# Designing an antibody Fv against a DUF6578 protein

Target, a DUF6578 domain-containing protein from Nocardiopsis: MRTGTAKGTAVVWVESLRLQCCGDPFSVGAQVEWYLLPAEPGDRAWLGEILDRRTLAGITHRQEHHAGSQEPEAVAGTVRRIRVVRCRYAEVRGSAQRALRPVPESTELAEASHVHGWESSAEGAQVVGYLVDLETAD

Starting Fv, numbered sequentially along each chain: VH: EVQLVQSGAEVKKPGSSVKVSCKASGYTSGYSPFHWVRQAPGQGLEWIGEILPSDGKTNYNQKFKDRATLTVDKSTSTAYMELSSLRSEDTAVYYCARDFISPLGMRVLPIWGQGTLVTVSS VL: DIQMTQSPSSVSASVGDRVTITCKASQGISNNVAWYQQKPGKSPKLLIYAGNYRMSGVPSRFSDSGSGTDFTLTISSLQPEDFATYFCQQGNSLPLTFGGGTKVEIK

In silico complex, binder last:
């Protein structure tokens, strides 16, 4: 349990897919109520394929869009910063399975004031997610 | 809100061709591919191919490579799938879908059209 | 091509039952599995992908597990609206491939 009025900051990974399909657009300064899960080693492993170590180390949570009995309460907070994460993907050369992998060093982070999941990108890049700084009241 | 609206049902004779349309509405600024997937009655799902709207690049399932043609009209946000030399086995519901790619390159299909029934009978 | 072998092909179950559906990939795909629900006459609906990333509105009674080649979708307490056909999908590489489906029917 939290001890009352202490402020916290979470750096939340939000996948673009969740916003594009089902989530509500949001802006810097907005109040949100999100189900959050702590970032686990598995989350860090796959995000590490596209994020540098310093950025990855700053991530504290990932957003969860469930309203089941396992998550009795959402975390309320104020959006303080949004970074749009864009990455290029290419087929692995020589792969018979045509697996897509992140192109090394292609990841770009850009500040945004408002996001809706369909942000425009330079040709070949894809918005894969967002890093959201969330100020939690307690 | 993104929606995919497909053209209506078709009845075709063996040996003919069919062209199914898929119009995207709502936010459409992304570069995600259009995918085509079919489902024969009482059967599972079978991926036909994908087309990237930005440059028209296609990737086909080898099974359909010689008979399927995917195109896109960027000005109307409409993708098309044409299947030639139809056989009775091509009777199926044909779906368009949009993909998203996770950070590791995993492809999932969160947005689907309503489907287009194509019936091939003599 | 990566083949997805799904079992069982059908399940007869009652409301409140625990239902387990499995998929086996013909080669390692890490956790690159997605699960879809399809009701008669409707398009497939994405439920869960990449190890417990549930889509908005999907109840917590749906969970997935597994890695490498063996994957499981579990419905912990079946509800009337869960009677449908379920498909797994590997998203690791093209062509995208789906399991054969599991029809969950009322007993």
């Amino acid at each position: 349990m939290r001890t009352g009025t202490a402020k916290g900051t979470a750096v939340v990974w939000v996948e673009s897919l969740r916003l594009q399909c089902c989530g509500d657009p949001f802006s810097v300064g907005a109040q949100v109520e999100w189900y959050l899960l702590p970032a686990e080693p598995g989350d860090r492993a796959w995000l590490g394929e596209i994020l540098d170590r310093r950025t990855l180390a700053g991530i504290t949570h990932r957003q969860e869009h469930h309203a089941g009995s396992q998550e009795p309460e959402a975390v309320a907070g104020t959006v303080r910063r949004i970074r749009v994460v864009r990455c290029r993907y290419a087929e692995v050369r020589g792969s018979a399975q045509r697996a897509l992998r992140p192109v090394p060093e292609s990841t770009e982070l850009a500040e945004a004031s408002h996001v809706h999941g369909w942000e425009s990108s330079a040709e070949g890049a894809q918005v894969v997610g967002y890093l959201v700084d969330l100020e939690t009241a307690d | 809100e993104v929606q995919l609206v497909q053209s209506g049902a078709e009845v075709k004779k063996p040996g003919s061709s069919v062209k199914v349309s898929c119009k995207a509405s709502g936010y459409t600024s992304g570069y995600s591919p259009f995918h085509w997937v079919r489902q024969a009655p009482g059967q599972g799902l079978e991926w036909i191919g994908e087309i990237l709207p930005s440059d028209g690049k296609t990737n086909y399932n080898q099974k359909f490579k010689d008979r399927a043609t995917l195109t896109v009209d960027k000005s109307t946000s409409t993708a098309y799938m044409e299947l030639s030399s139809l056989r009775s086995e091509d009777t199926a519901v044909y779906y368009c879908a949009r993909d998203f790619i996770s950070p590791l390159g995993m492809r999932v299909l969160p947005i689907w059209g309503q489907g287009t029934l194509v019936t091939v009978s003599s | 091509d990566i083949q997805m072998t799904q079992s069982p092909s059908s399940v007869s179950a009652s409301v409140g039952d625990r239902v387990t559906i499995t998929c086996k990939a013909s080669q390692g795909i890490s956790n690159n599995v997605a699960w879809y629900q399809q009701k008669p006459g409707k398009s497939p609906k994405l439920l869960i992908y990449a190890g417990n990333y549930r889509m908005s509105g999907v109840p917590s009674r749906f969970s997935d597990s597994g890695s490498g080649t063996d994957f499981t979708l579990t419905i912990s307490s079946l509800q009337p609206e869960d009677f449908a056909t379920y498909f797994c999908q590997q998203g690791n590489s093209l062509p995208l491939t789906f399991g054969g489906g599991t029809k969950v029917e009322i007993k």

All structures and binding changes here are computed predictions, not measurements.

## Trial 1

Consider heavy-chain G105I. Does it raise, lower or preserve binding?

Prediction: It lowers binding. This CDR-H3 glycine only grazes target Y89 and L100, and the isoleucine variant cannot be placed reliably. The loop may lack room for a side chain or need glycine's flexibility. The starting design remains the running best.

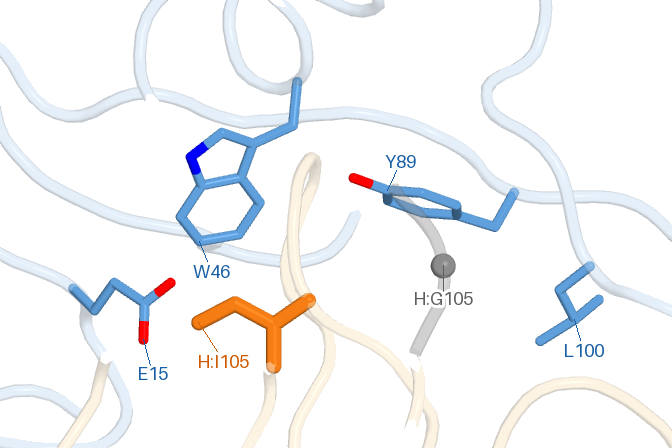
Heavy-chain G105I laid onto the earlier pose, with the old residue gray, the new one orange and target E15, W46, Y89 and L100 blue. Throughout, dashed lines are the polar contacts of just the one model drawn; the text counts only contacts that most of the models share.

## Trial 2

Is binding lower or higher after heavy-chain F100W+G105V?

Prediction: Much lower, so the pair is dropped. Heavy-chain F100 rests against target L17, while the variant has no dependable pose. Both mutations add bulk to CDR-H3, which suggests crowding, though their effects cannot be separated.

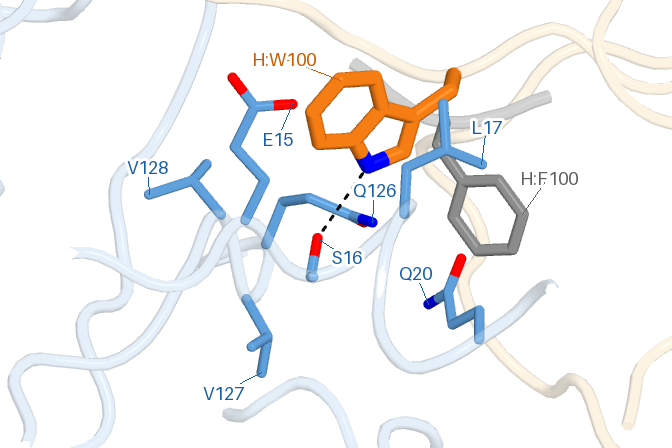
Heavy-chain F100W with target E15, S16, L17 and Q20.

## Trial 3

Can you tell me what heavy-chain Y31R + light-chain Y53H does to affinity?

Prediction: It leaves affinity about unchanged, and neither mutation is kept. The arginine retains tyrosine's hydrogen bond to the target S121 backbone but loses its packing against S121, A122 and E123. The histidine still meets target W46, without the hydrogen bond to D43 or the contact with R62. Neither tyrosine appears essential.

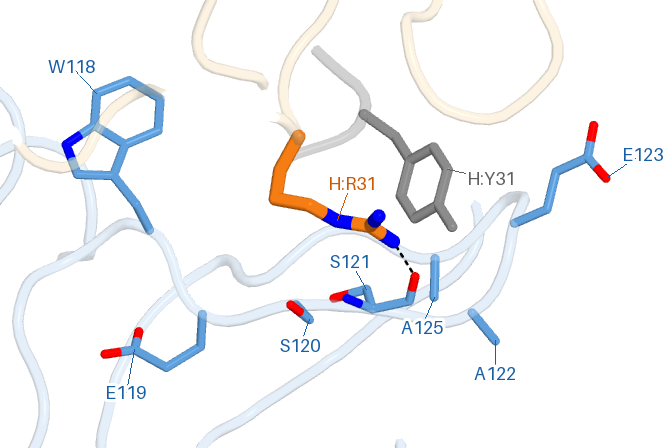
Heavy-chain Y31R with target S121, A122 and E123.

## Trial 4

What consequence does heavy-chain F100P+L104F have for binding?

Prediction: Binding becomes weaker, and the running best stands. Originally, F100 touches target L17, and L104 lies against the helical target residues W46 and E49. The variant's placement is too uncertain to show new contacts. Proline may restrict the loop, or phenylalanine may fit the helix poorly.

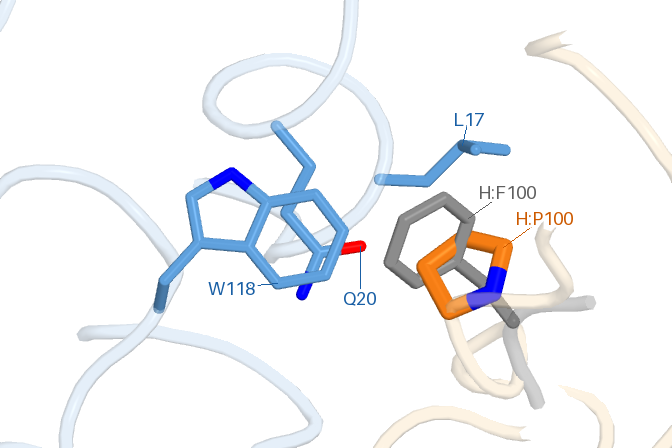
Heavy-chain F100P with target L17, Q20 and W118.

## Trial 5

Consider heavy-chain G105N + light-chain Y53F. Does binding rise, fall or hold?

Prediction: It falls sharply, and both mutations are discarded. No reliable pose emerges. Phenylalanine lacks the hydroxyl with which tyrosine can hydrogen-bond to target D43, but losing that bond was tolerated in trial 3. Suspicion therefore falls on replacing heavy-chain G105, as in trial 1.

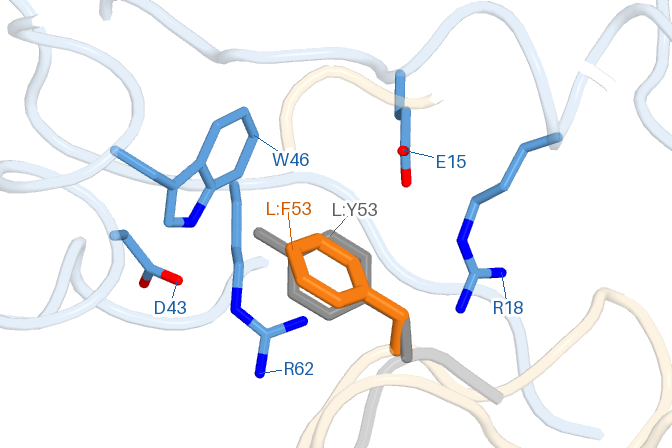
Light-chain Y53F with target D43, W46 and R62.

## Trial 6

Is binding lower or higher after heavy-chain Y31S + light-chain Y53R?

Prediction: Higher, and this becomes the running best. In CDR-L2, arginine gives up tyrosine's contacts with target D43 and R62, stays against W46 and forms a salt bridge with E15. The small CDR-H1 serine only skims target E119, S120 and S121, and light-chain R54 loses its packing against target H66. The new charge pair plausibly outweighs these losses, although neither mutation is tested alone.

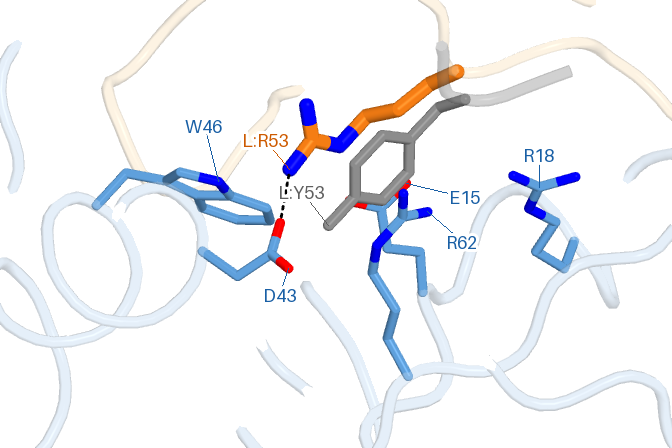
Light-chain Y53R with target E15, D43, W46 and R62.

## Trial 7

What does heavy-chain N59L+I101E do to affinity?

Prediction: It lowers affinity greatly, so neither mutation is kept. N59, in CDR-H2, only brushes target E91 and R98, whereas I101, in CDR-H3, nestles against target Y89 and Q126. The variant gives no trustworthy pose, but burying a charge in place of isoleucine is a likely cost.

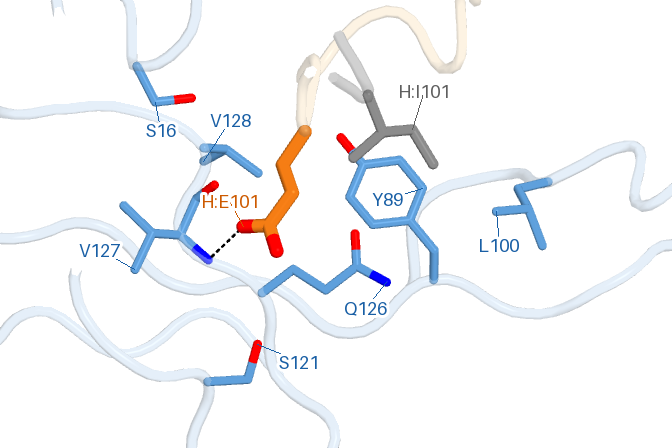
Heavy-chain I101E with target Y89, L100 and Q126.

## Trial 8

What consequence does heavy-chain I101L have for binding?

Prediction: Essentially none, so isoleucine stays. Leucine keeps the contacts with target Y89 and Q126 and also reaches L100, while the backbone of heavy-chain S31 gains a hydrogen bond to target Q126. The site seems to accept either of these similarly sized hydrophobic side chains.

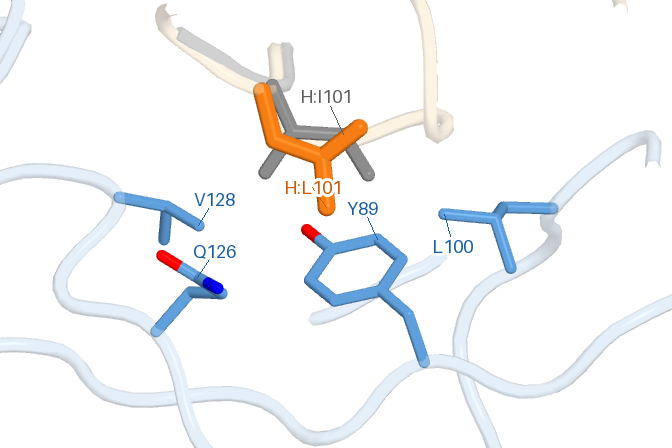
Heavy-chain I101L with target Y89, L100, Q126 and V128.

## Trial 9

Consider light-chain R54N+S93I. Does it raise, lower or preserve binding?

Prediction: It roughly preserves binding, and the running best is unchanged. Light-chain position 54 loses its backbone hydrogen bond to target R18 and merely grazes H65. In CDR-L3, isoleucine trades serine's hydrogen bond to the target Q97 backbone for wider packing along Q97, R98 and A99. Heavy-chain I111 also picks up target Q20 and C21. Gains and losses may cancel.

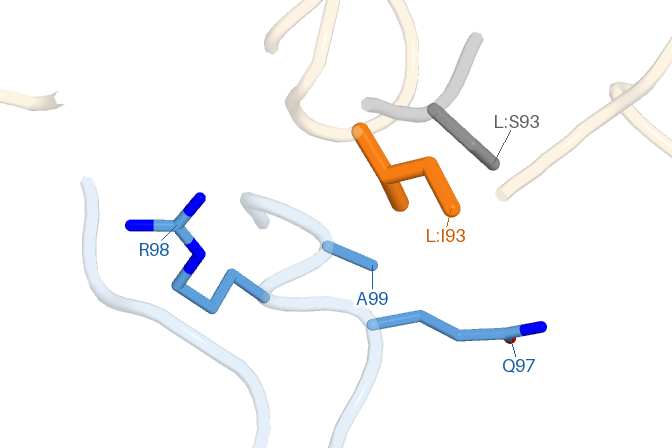
Light-chain S93I with target Q97, R98 and A99.

## Trial 10

Is binding lower or higher after heavy-chain G30D+P103V?

Prediction: Higher, and both mutations join the running best. Where glycine had no steady partner, aspartate touches and hydrogen-bonds to target S120, and its backbone bonds to S121. Valine keeps proline's backbone hydrogen bond to target Y89 and extends its hydrophobic contacts from W46 and I50 to W13 and L47. Heavy-chain S31 and I111 also gain contacts with target W118 and C21, respectively. Either mutation could account for the improvement.

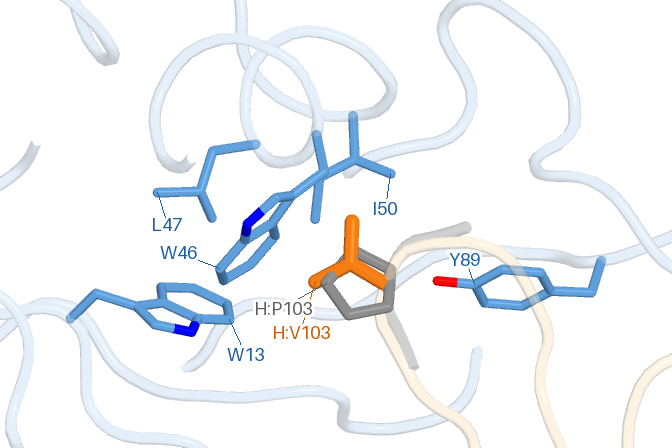
Heavy-chain P103V with target W13, W46, L47, I50 and Y89.

## Trial 11

Can you tell me what heavy-chain S29G+L104F does to affinity?

Prediction: It lowers affinity, and the pair is set aside. Glycine loses serine's hydrogen bond to the target W118 backbone, and phenylalanine keeps target W46 but loses E49. Heavy-chain T28 now touches target W118, but heavy-chain D30, V103 and I111 all give up contacts. Both variants carrying L104F have fared worse, which casts doubt on that ring without isolating it.

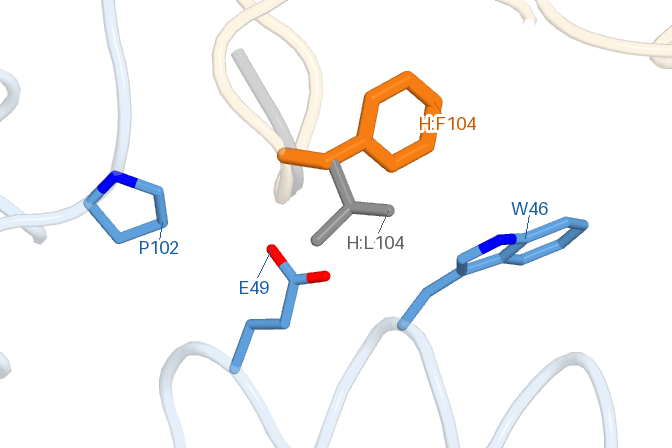
Heavy-chain L104F with target W46, E49 and P102.

## Trial 12

What consequence does heavy-chain F100G have for binding?

Prediction: Binding becomes much stronger, making this the running best. Phenylalanine pressed against target E15, S16 and L17, while glycine scarcely reaches L17 and Q20. Elsewhere, heavy-chain Y27 gains a hydrogen bond to target H114, and heavy-chain S32 and P110 meet target W118 and Q20, respectively. Heavy-chain D30 loses hydrogen bonds to target S120 and S121, and heavy-chain S31 leaves target W118. Removing the ring may let the loops settle more comfortably. Flexibility could matter too, since the variant with proline here fared worse, albeit alongside L104F.

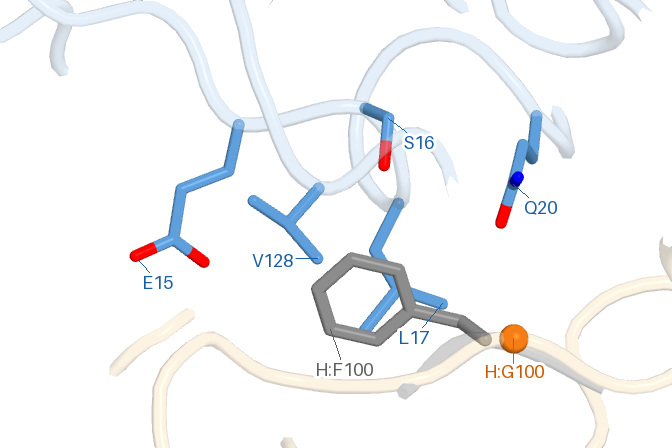
Heavy-chain F100G with target E15, S16, L17 and Q20.

## Trial 13

Consider heavy-chain V103P. Does binding rise, fall or hold?

Prediction: It holds about level, and valine stays. Proline keeps target W46 and the backbone hydrogen bond to Y89, exchanging W13 and I50 for E15. Light-chain R53 also gains packing against target E15. Valine's wider reach thus seems dispensable, hinting that G30D mattered in trial 10, though the surrounding design has since changed.

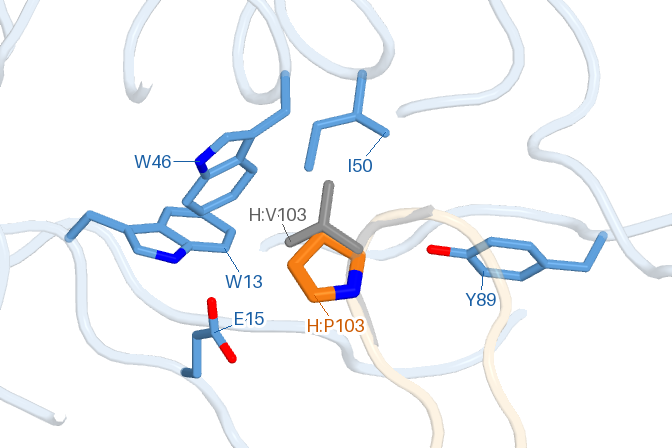
Heavy-chain V103P with target W13, E15, W46, I50 and Y89.

## Trial 14

Is binding lower or higher after heavy-chain Y27S?

Prediction: Neither; it is essentially the same, and tyrosine is retained. Serine still touches target H116 but loses the hydrogen bond to H114 and the contact with W118. Heavy-chain D55 comes up against the like-charged target E123, and light-chain R54 loses its bond to the target H66 backbone. The contacts do not explain why this is tolerated.

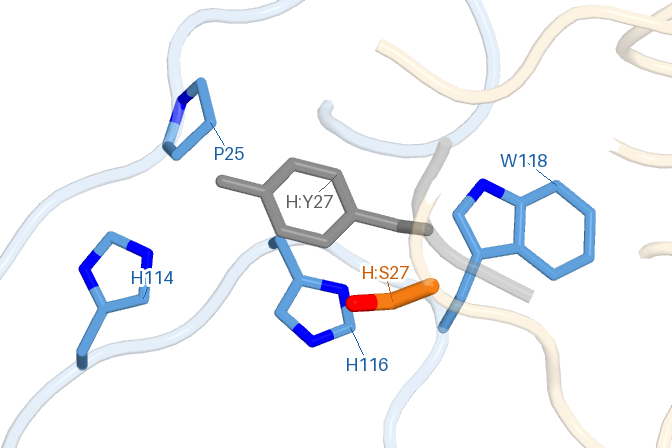
Heavy-chain Y27S with target H114, H116 and W118.

## Trial 15

What does heavy-chain I101L + light-chain Y49H do to affinity?

Prediction: It leaves affinity about the same, and neither mutation is adopted. Leucine again covers target Y89 and Q126. In the light-chain framework, histidine reproduces tyrosine's hydrogen bond to target E15 and its contact with L17. Some heavy-chain contacts shift elsewhere, but each replacement appears to do its predecessor's job.

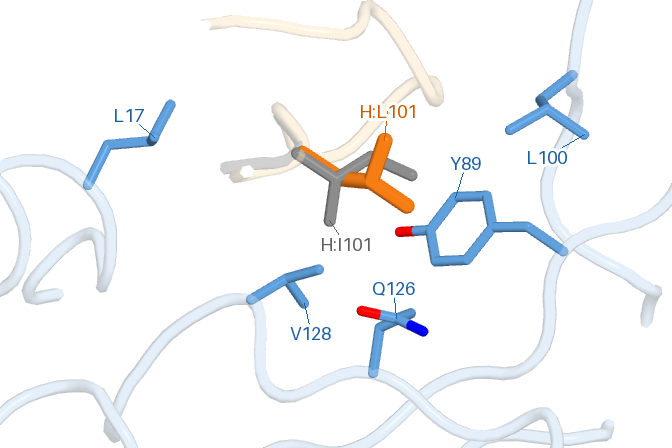
Heavy-chain I101L with target L17, Y89 and Q126.

## Trial 16

What consequence does heavy-chain Y27M+S102F have for binding?

Prediction: Little or none, so the running best stands. Methionine keeps target W118 but loses H114 and H116. Phenylalanine lies against target E15 and W46, where serine only brushed L17 and Y89. Heavy-chain T28 and D30 gain hydrogen bonds while heavy-chain S32 and I111 lose packing, suggesting an even trade.

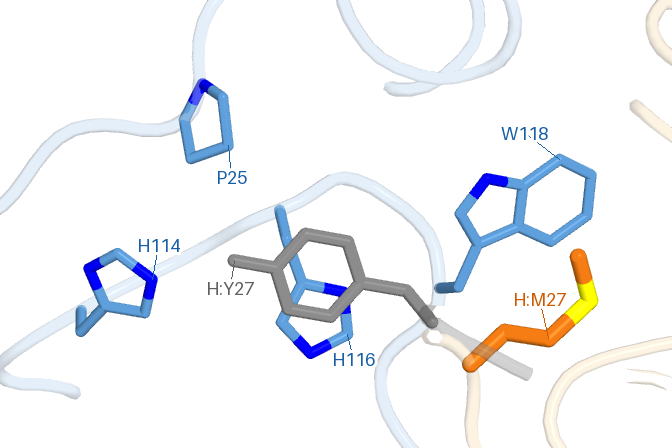
Heavy-chain Y27M with target H114, H116 and W118.

## Which design comes out best?

The design from trial 12 does, with predicted binding far stronger than at the start and a confidently modelled interface. It carries heavy-chain G30D+Y31S+F100G+P103V and light-chain Y53R.

Final sequence: VH: EVQLVQSGAEVKKPGSSVKVSCKASGYTSDSSPFHWVRQAPGQGLEWIGEILPSDGKTNYNQKFKDRATLTVDKSTSTAYMELSSLRSEDTAVYYCARDGISVLGMRVLPIWGQGTLVTVSS VL: DIQMTQSPSSVSASVGDRVTITCKASQGISNNVAWYQQKPGKSPKLLIYAGNRRMSGVPSRFSDSGSGTDFTLTISSLQPEDFATYFCQQGNSLPLTFGGGTKVEIK

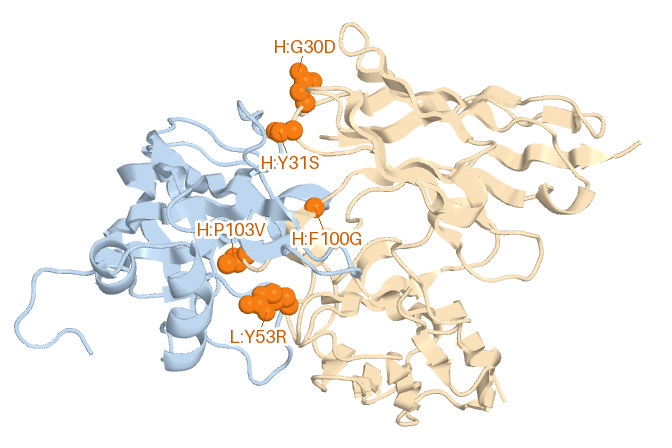
The final complex, with the target pale blue, the binder pale orange and side chains that differ from the start as orange spheres.

## What does this target want from a binder?

The predictions favor a CDR-H3 with glycines at heavy-chain 100 and 105 flanking hydrophobic contacts. Isoleucine or leucine suits heavy-chain 101, against target Y89 and Q126. Valine or proline suits heavy-chain 103, touching target W46 while its backbone bonds to Y89, and leucine suits heavy-chain 104, against target W46 and E49.

They also favor partners for target E15: arginine at light-chain 53 and a hydrogen-bonding ring at light-chain 49. CDR-H1 covers the target loop around W118, with heavy-chain 27 tolerating varied side chains. Heavy-chain D30 and S31, like light-chain R53, are supported only through paired mutations.

The modelled results argue against bulk at heavy-chain 100 and against replacing heavy-chain G105. Less certainly, they discourage proline at heavy-chain 100, glutamate at 101 and phenylalanine at 104. Extra contacts alone are a poor guide, as the largest predicted gain comes from removing a side chain that touches the target.